The starting design was a nanobody (VHH) modelled against deoxyuridine 5'-triphosphate nucleotidohydrolase (dUTPase) from Pentapetalae, with all three CDRs resting on a patch of strands and loops.

Target sequence: MVSFFFFTIICYHCILRSAAETKVPARGKALVPTDLSIAIPEGTYARIAPRSGLAWKHSMDVGAGVIDADYRGPVGVILFNHSDVDFVVKVGDRIAQLIIEKIVTPDVLEVENLDSTVRGEGGFGSTGV

Starting nanobody: QLQLVESGGGLVQPGGSLRLSCEASGSTDGILLTAWYRQAPGKQRELVAWITDSDNTKYADSVKGRFTISRDNAKNTVYLQMNSLRPEDTAIYYCAAMQVLGDRLYFHWGKGTPVTVSS

Structure prediction before any mutation:
Amino acid sequence: MVSFFFFTIICYHCILRSAAETKVPARGKALVPTDLSIAIPEGTYARIAPRSGLAWKHSMDVGAGVIDADYRGPVGVILFNHSDVDFVVKVGDRIAQLIIEKIVTPDVLEVENLDSTVRGEGGFGSTGV
Amino acid sequence: QLQLVESGGGLVQPGGSLRLSCEASGSTDGILLTAWYRQAPGKQRELVAWITDSDNTKYADSVKGRFTISRDNAKNTVYLQMNSLRPEDTAIYYCAAMQVLGDRLYFHWGKGTPVTVSS
Repeated sequence: MVSFFFFTIICYHCILRSAAETKVPARGKALVPTDLSIAIPEGTYARIAPRSGLAWKHSMDVGAGVIDADYRGPVGVILFNHSDVDFVVKVGDRIAQLIIEKIVTPDVLEVENLDSTVRGEGGFGSTGV
Repeated sequence: QLQLVESGGGLVQPGGSLRLSCEASGSTDGILLTAWYRQAPGKQRELVAWITDSDNTKYADSVKGRFTISRDNAKNTVYLQMNSLRPEDTAIYYCAAMQVLGDRLYFHWGKGTPVTVSS
């Protein structure tokens, strides 16, 4: 078991590696466990993101991937395989990246009307794109 | 609420065998992985083995070839067959499970079952 007291939020060295050989079936999915457990700051969450090479070359995608600040179990990567060929993850393979993001979680207020904004009304209540 | 109950621990001579059981009950949907951990007195809890919902497995190097993890979905039970037991295998063995329930990920622990290997 590997434990840290935290992951840095700039994470360009925060690669998740597979803890075991795992087959991701063609057009299917699999959980790829890691040997990592993390403690992240309150007011953040961790996001498991695809690696561009794995996505482009092998059609791998990451499903789910939200790790709440109070989760202390092992980190697992859900890989979806969008190709017609089984993909075998080997022990130690770099399977995803981990990004720690600051968030706000405000209370939800239900209202009958939204306020007007400087951008005005349009589309999704604004004129932006 | 997911509950995990271990059984099958006990006292056994070196070279003997035990089979541990971990029965899951309550809200059992969404279990992605079930694992066995162990903790010897004065030591950190360590992974022994896990099995995923797709039957992929991993073993700690110290137990490879001697222990086998398996799953019986009809009984919501994961087993750890422990063969060729050594005094170093003496520990409290804990079942644990990774579960997705609703929008959240949970990691649950059982209460543990003690295993003692001694003459």

Nothing was measured in a lab: every structure and effect here was computed. Numbering runs sequentially along each chain, not by an antibody scheme.

In CDR1, Leu32 and Leu33 lay against target Leu31, with Leu33 also reaching target Pro33. In CDR2, Trp50 and Thr52 shared that proline, Trp50 and Asn56 met target Ala20 and Thr22 respectively, and Lys58 formed a salt bridge with target Asp35. From CDR3, Met98 sat against target Leu31 and Pro74, Arg104 paired with target Asp68, Leu105 leaned on target Tyr71, and Phe107 covered target Tyr71, Gly73 and Pro74. Each mutant was built on and compared with the best design so far, called the reference.

The first mutant was Y106I, and computed binding went down. Tyr106 in CDR3 had only grazed target Tyr71, yet with isoleucine there the nanobody could not be placed reliably. So faint a contact doesn't explain the loss, though the ring may have helped shape the loop.

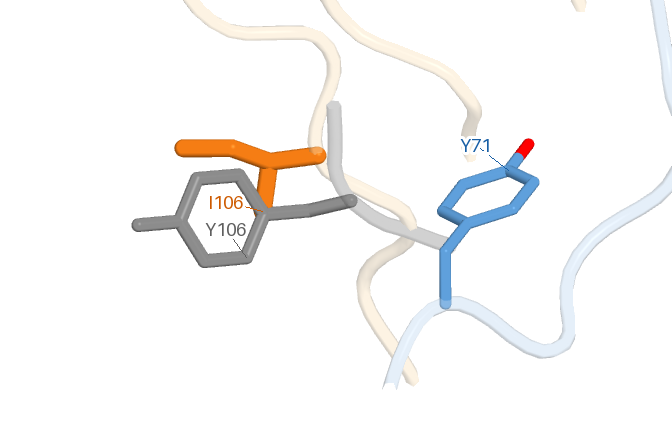
Y106I beside target Tyr71, with the old side chain in gray, the new one in orange and the target in blue. Dashes in these pictures mark polar contacts in a single prediction; only those that persist from model to model count as bonds in the text.

With M98I, computed binding went down sharply. The CDR3 methionine had spanned target Leu31 and Pro74, and the mutant had no convincing bound position. Both side chains are hydrophobic, so shape was the likely problem: methionine is long and flexible, while isoleucine branches close to the backbone.

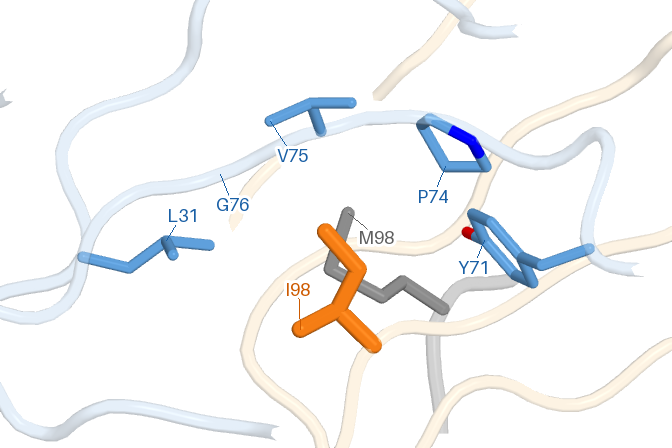
M98I with target Leu31, Tyr71 and Pro74 to Gly76.

Next came L105Q, which sent computed binding up. Leucine at this CDR3 position had touched only target Tyr71. Glutamine kept that contact, added target Ile67 and Gly76, and hydrogen bonded to the backbone of target Ala64 and Gly76, while its own main chain paired with target Val66. Nearby, binder Asp103 gained main-chain hydrogen bonds to target Gly65 and Val66, and binder Val100 reached target Ala64, although binder Asn56 left target Thr22.

An amide can satisfy backbone polar groups as leucine cannot, which plausibly drew the loop closer to the target. This mutant became the reference.

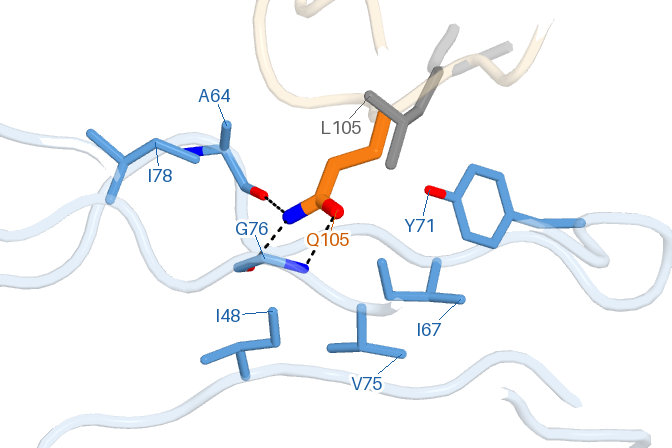
L105Q among target residues including Ala64, Ile67, Tyr71 and Gly76.

K58H, in CDR2, brought computed binding down. Lysine had lain against target Asp35 and formed a salt bridge with it, whereas histidine made no lasting contact. Being shorter and mostly uncharged at neutral pH, histidine was probably a poor partner for the carboxylate.

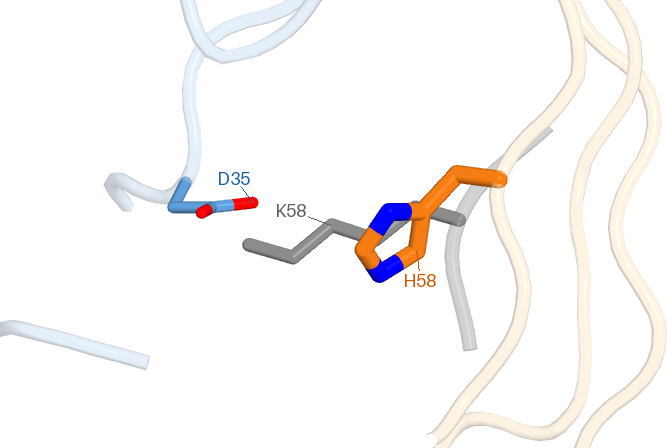
K58H next to target Asp35.

For the CDR3 pair D103S+F107W, computed binding went up. Ser103 kept the main-chain bond to target Val66, lost the one to Gly65 and touched Ala64. Trp107 covered target Tyr71, Gly73 and Pro74 as phenylalanine had. Meanwhile binder Val100 moved from target Ala64 to Ile78, and binder Gln105 lost its bond to target Ala64.

A broader ring could suit a surface of tyrosine, glycine and proline, but this mutant alone could not say which substitution helped. Both were carried into the new reference.

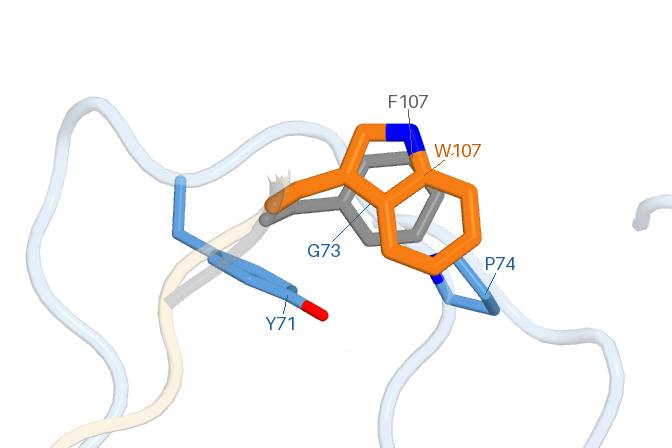
F107W against target Tyr71, Gly73 and Pro74.

S103V+R104W took computed binding a long way down. Val103 preserved the serine's contacts and also rested on target Val66. Trp104 spread over target Val66, Ile67 and Asp68, but the arginine's salt bridge to Asp68 was gone, as was a hydrogen bond from binder Trp50 to target Asp35. Covering an aspartate with a neutral ring while removing its charge partner seemed a likely cost, although the valine may have contributed.

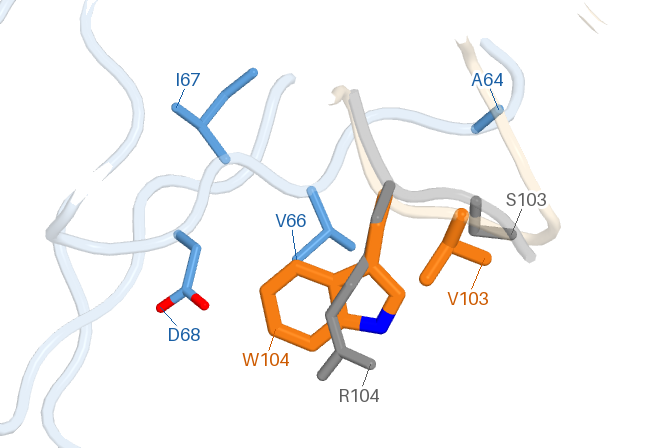
S103V+R104W with target Ala64, Val66, Ile67 and Asp68.

When K58W was tried, computed binding went down steeply. The lysine that had paired with target Asp35 gave way to a bulky neutral ring, and no dependable complex emerged. Together with the histidine result, this suggested that the site needed positive charge on a long, flexible side chain.

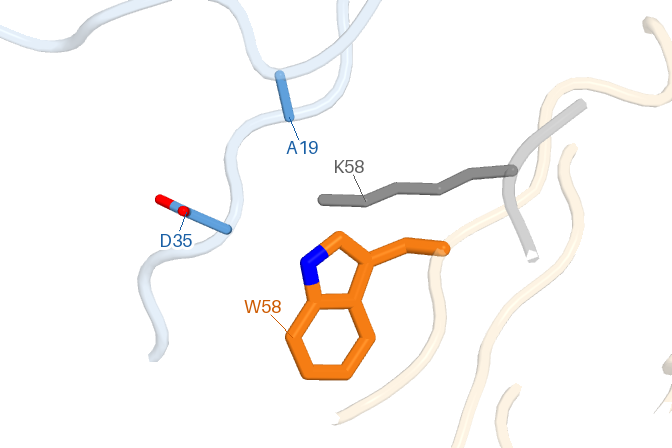
K58W near target Ala19 and Asp35.

The reversion Q105L moved computed binding down. Leucine retained the main-chain bond to target Val66 and the contacts with Ile67 and Tyr71, but it neither touched nor hydrogen bonded to target Gly76. Binder Trp50 also lost its bond to target Asp35. Since the backbone pairing survived, the glutamine side chain itself appeared to matter.

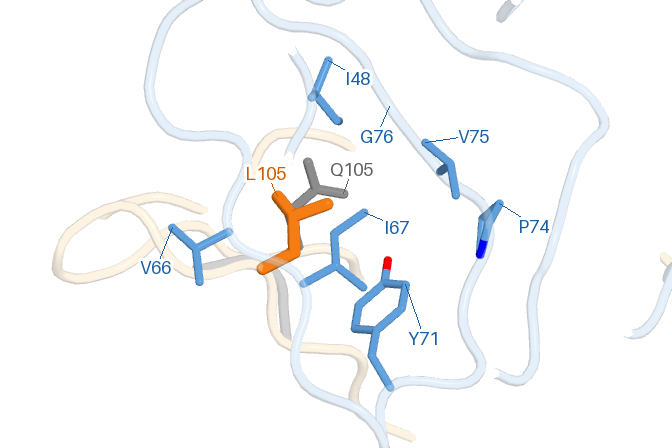
Q105L among target residues including Val66, Ile67, Tyr71 and Gly76.

In CDR1 the next substitution was L33F, and computed binding went up. Phenylalanine held the leucine's contacts with target Leu31 and Pro33 and extended to target Pro74. Aromatic rings often stack well on prolines, which may explain the gain.

The surroundings adjusted too. Binder Trp50 settled against target Asp35 and binder Asn56 against target Ala20, while binder Met98 and Ser103 drew away from target Pro74 and Ala64 respectively. The reference now carried L33F+D103S+L105Q+F107W.

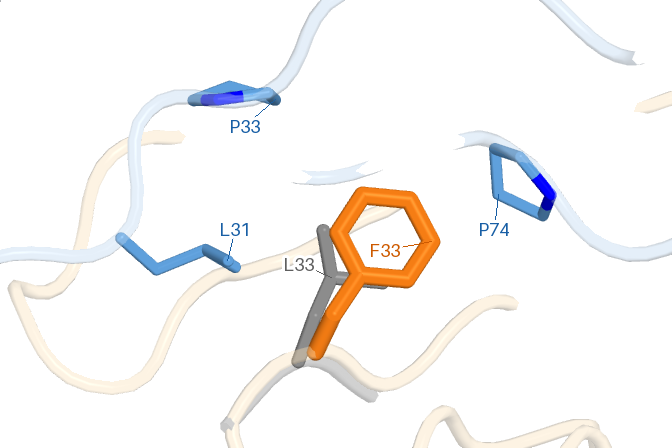
L33F with target Leu31, Pro33 and Pro74.

With the double reversion S103D+Q105L, computed binding went far down. In the reference, the Ser103 main chain bonded to target Gly65 and Val66, and Gln105 engaged target Val66, Ile67, Tyr71 and Gly76. The mutant gave no trustworthy arrangement to compare, and the loss could not be divided between the substitutions from this result alone.

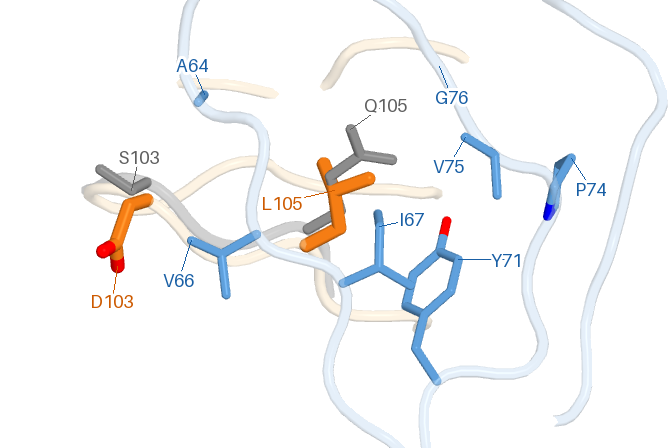
S103D+Q105L laid onto the reference pose, with target residues including Ala64, Val66, Tyr71 and Gly76.

Q105L by itself, on the reference containing Phe33, also drove computed binding down heavily. Without the amide that had bonded to the backbone of target Gly76, the nanobody again lacked a well-defined position. Losing glutamine was therefore enough to produce a drop like the double mutant's. The contacts did not show why it cost more here than on the earlier reference.

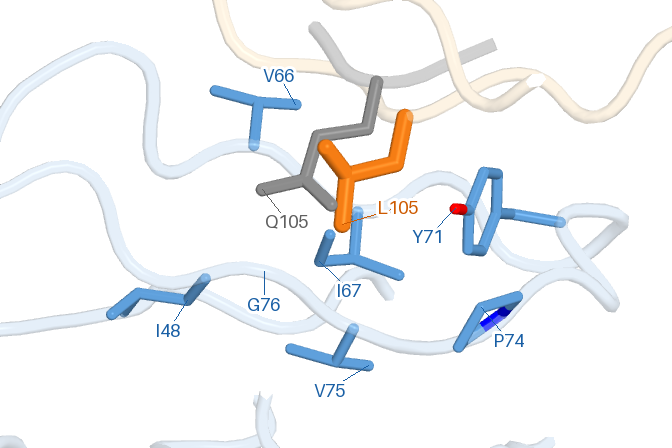
Q105L superimposed on the reference pose, near target Val66, Ile67, Tyr71 and Gly76.

Y106I was then made on this reference, and computed binding went down. Isoleucine brushed target Tyr71 only lightly, as tyrosine had, while binder Thr52 gained a contact with target Leu31 and binder Val100 with target Ala64. None of that accounts for a loss, so a role for tyrosine in supporting CDR3 remained a guess.

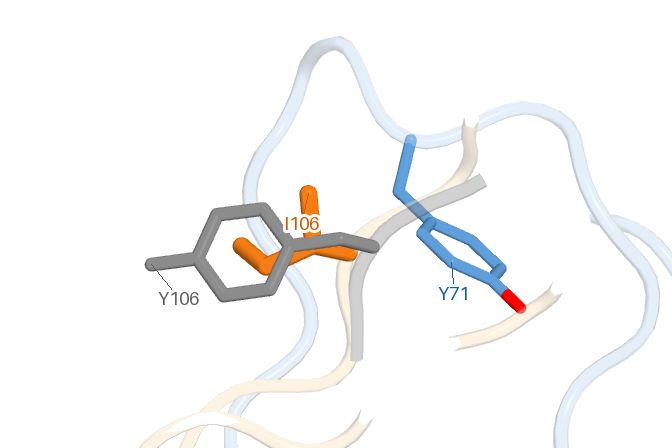
Y106I alongside target Tyr71.

After G102K+R104E in CDR3, computed binding was down by a wide margin. Gly102 had just skimmed target Ala64, and Arg104 had rested on target Val66 while pairing with Asp68. The mutant could not be positioned with any certainty. Glutamate would be expected to repel that aspartate, but lysine might also have crowded or stiffened the loop where glycine had been, and neither was tested alone.

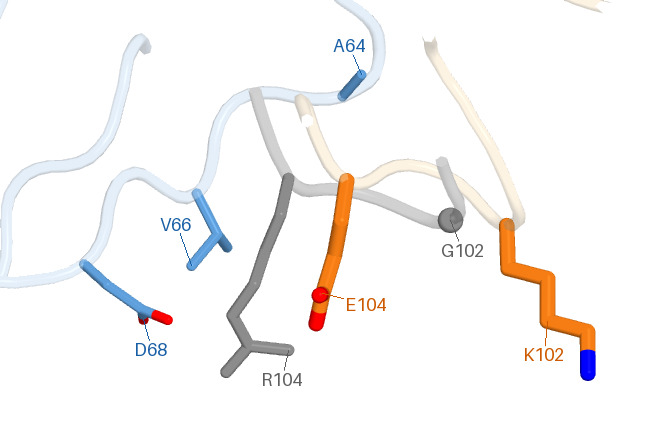
G102K+R104E with target Ala64, Val66 and Asp68.

S103D alone left computed binding about level. Aspartate kept the main-chain bonds to target Gly65 and Val66, though it no longer nestled against Val66. At target Leu31, binder Thr52 gained contact and binder Met98 lost it. This tolerance suggested that F107W had supplied the earlier paired gain, although the background had since changed. Serine stayed in the reference.

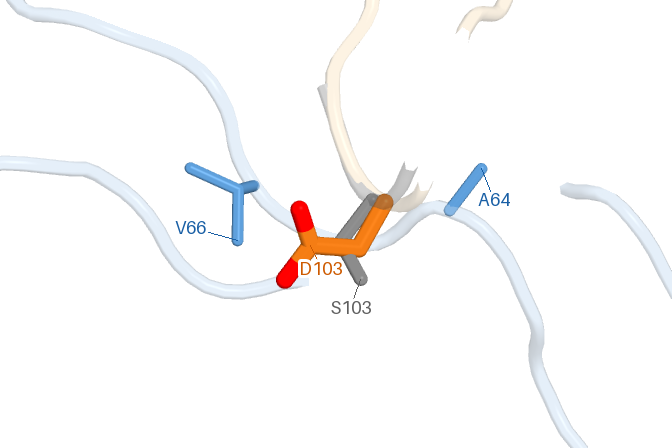
S103D beside target Ala64 and Val66.

With S103N, computed binding was essentially unchanged. Asparagine touched target Ala64 and held the main-chain bond to Val66 but not Gly65, and the same exchange occurred at target Leu31. Serine, aspartate and asparagine were probably interchangeable because this position worked mainly through its backbone.

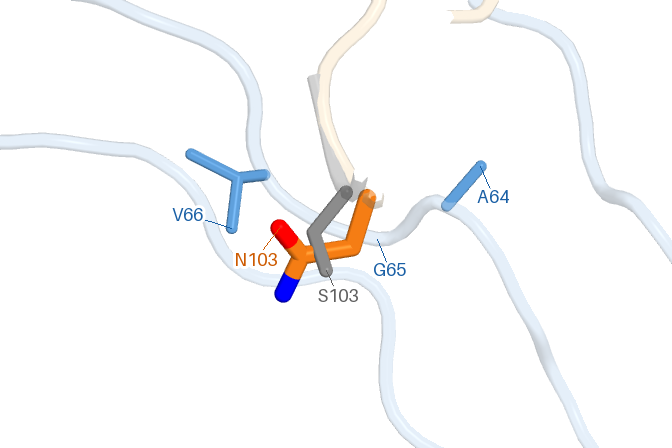
S103N with target Ala64, Gly65 and Val66.

The best design overall was L33F+D103S+L105Q+F107W. Its computed binding was far above that of the start, and its interface was predicted with moderate confidence.

Final nanobody: QLQLVESGGGLVQPGGSLRLSCEASGSTDGILFTAWYRQAPGKQRELVAWITDSDNTKYADSVKGRFTISRDNAKNTVYLQMNSLRPEDTAIYYCAAMQVLGSRQYWHWGKGTPVTVSS

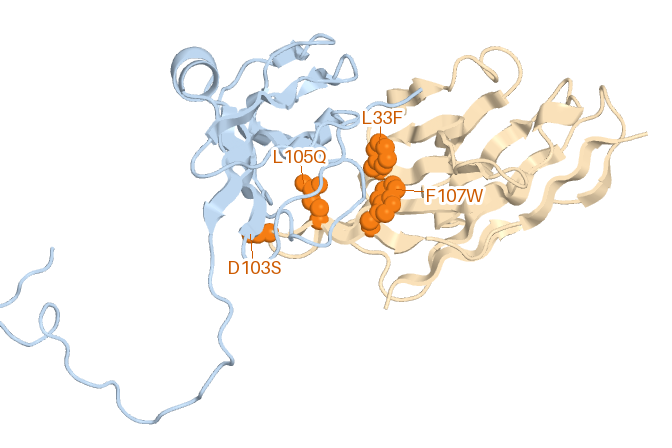
The final complex, with the target in pale blue, the nanobody in pale orange and the side chains of L33F+D103S+L105Q+F107W as orange spheres.

For this target, the predictions favored a CDR3 that paired its main chain with target Gly65 and Val66, with a small polar residue at binder position 103 and glutamine at 105 to reach the backbone of target Gly76. They favored aromatic rings over the target's prolines: phenylalanine at binder position 33 and, less directly shown, tryptophan at 107. They also favored long, positive side chains opposite the aspartates, namely binder Lys58 for target Asp35 and probably binder Arg104 for target Asp68, although that arginine was only ever changed in double mutants.

The binder substitutions to avoid were leucine at 105, histidine or tryptophan at 58, the pairs that removed Arg104, and isoleucine in place of either Met98 or Tyr106, even though that tyrosine hardly met the target.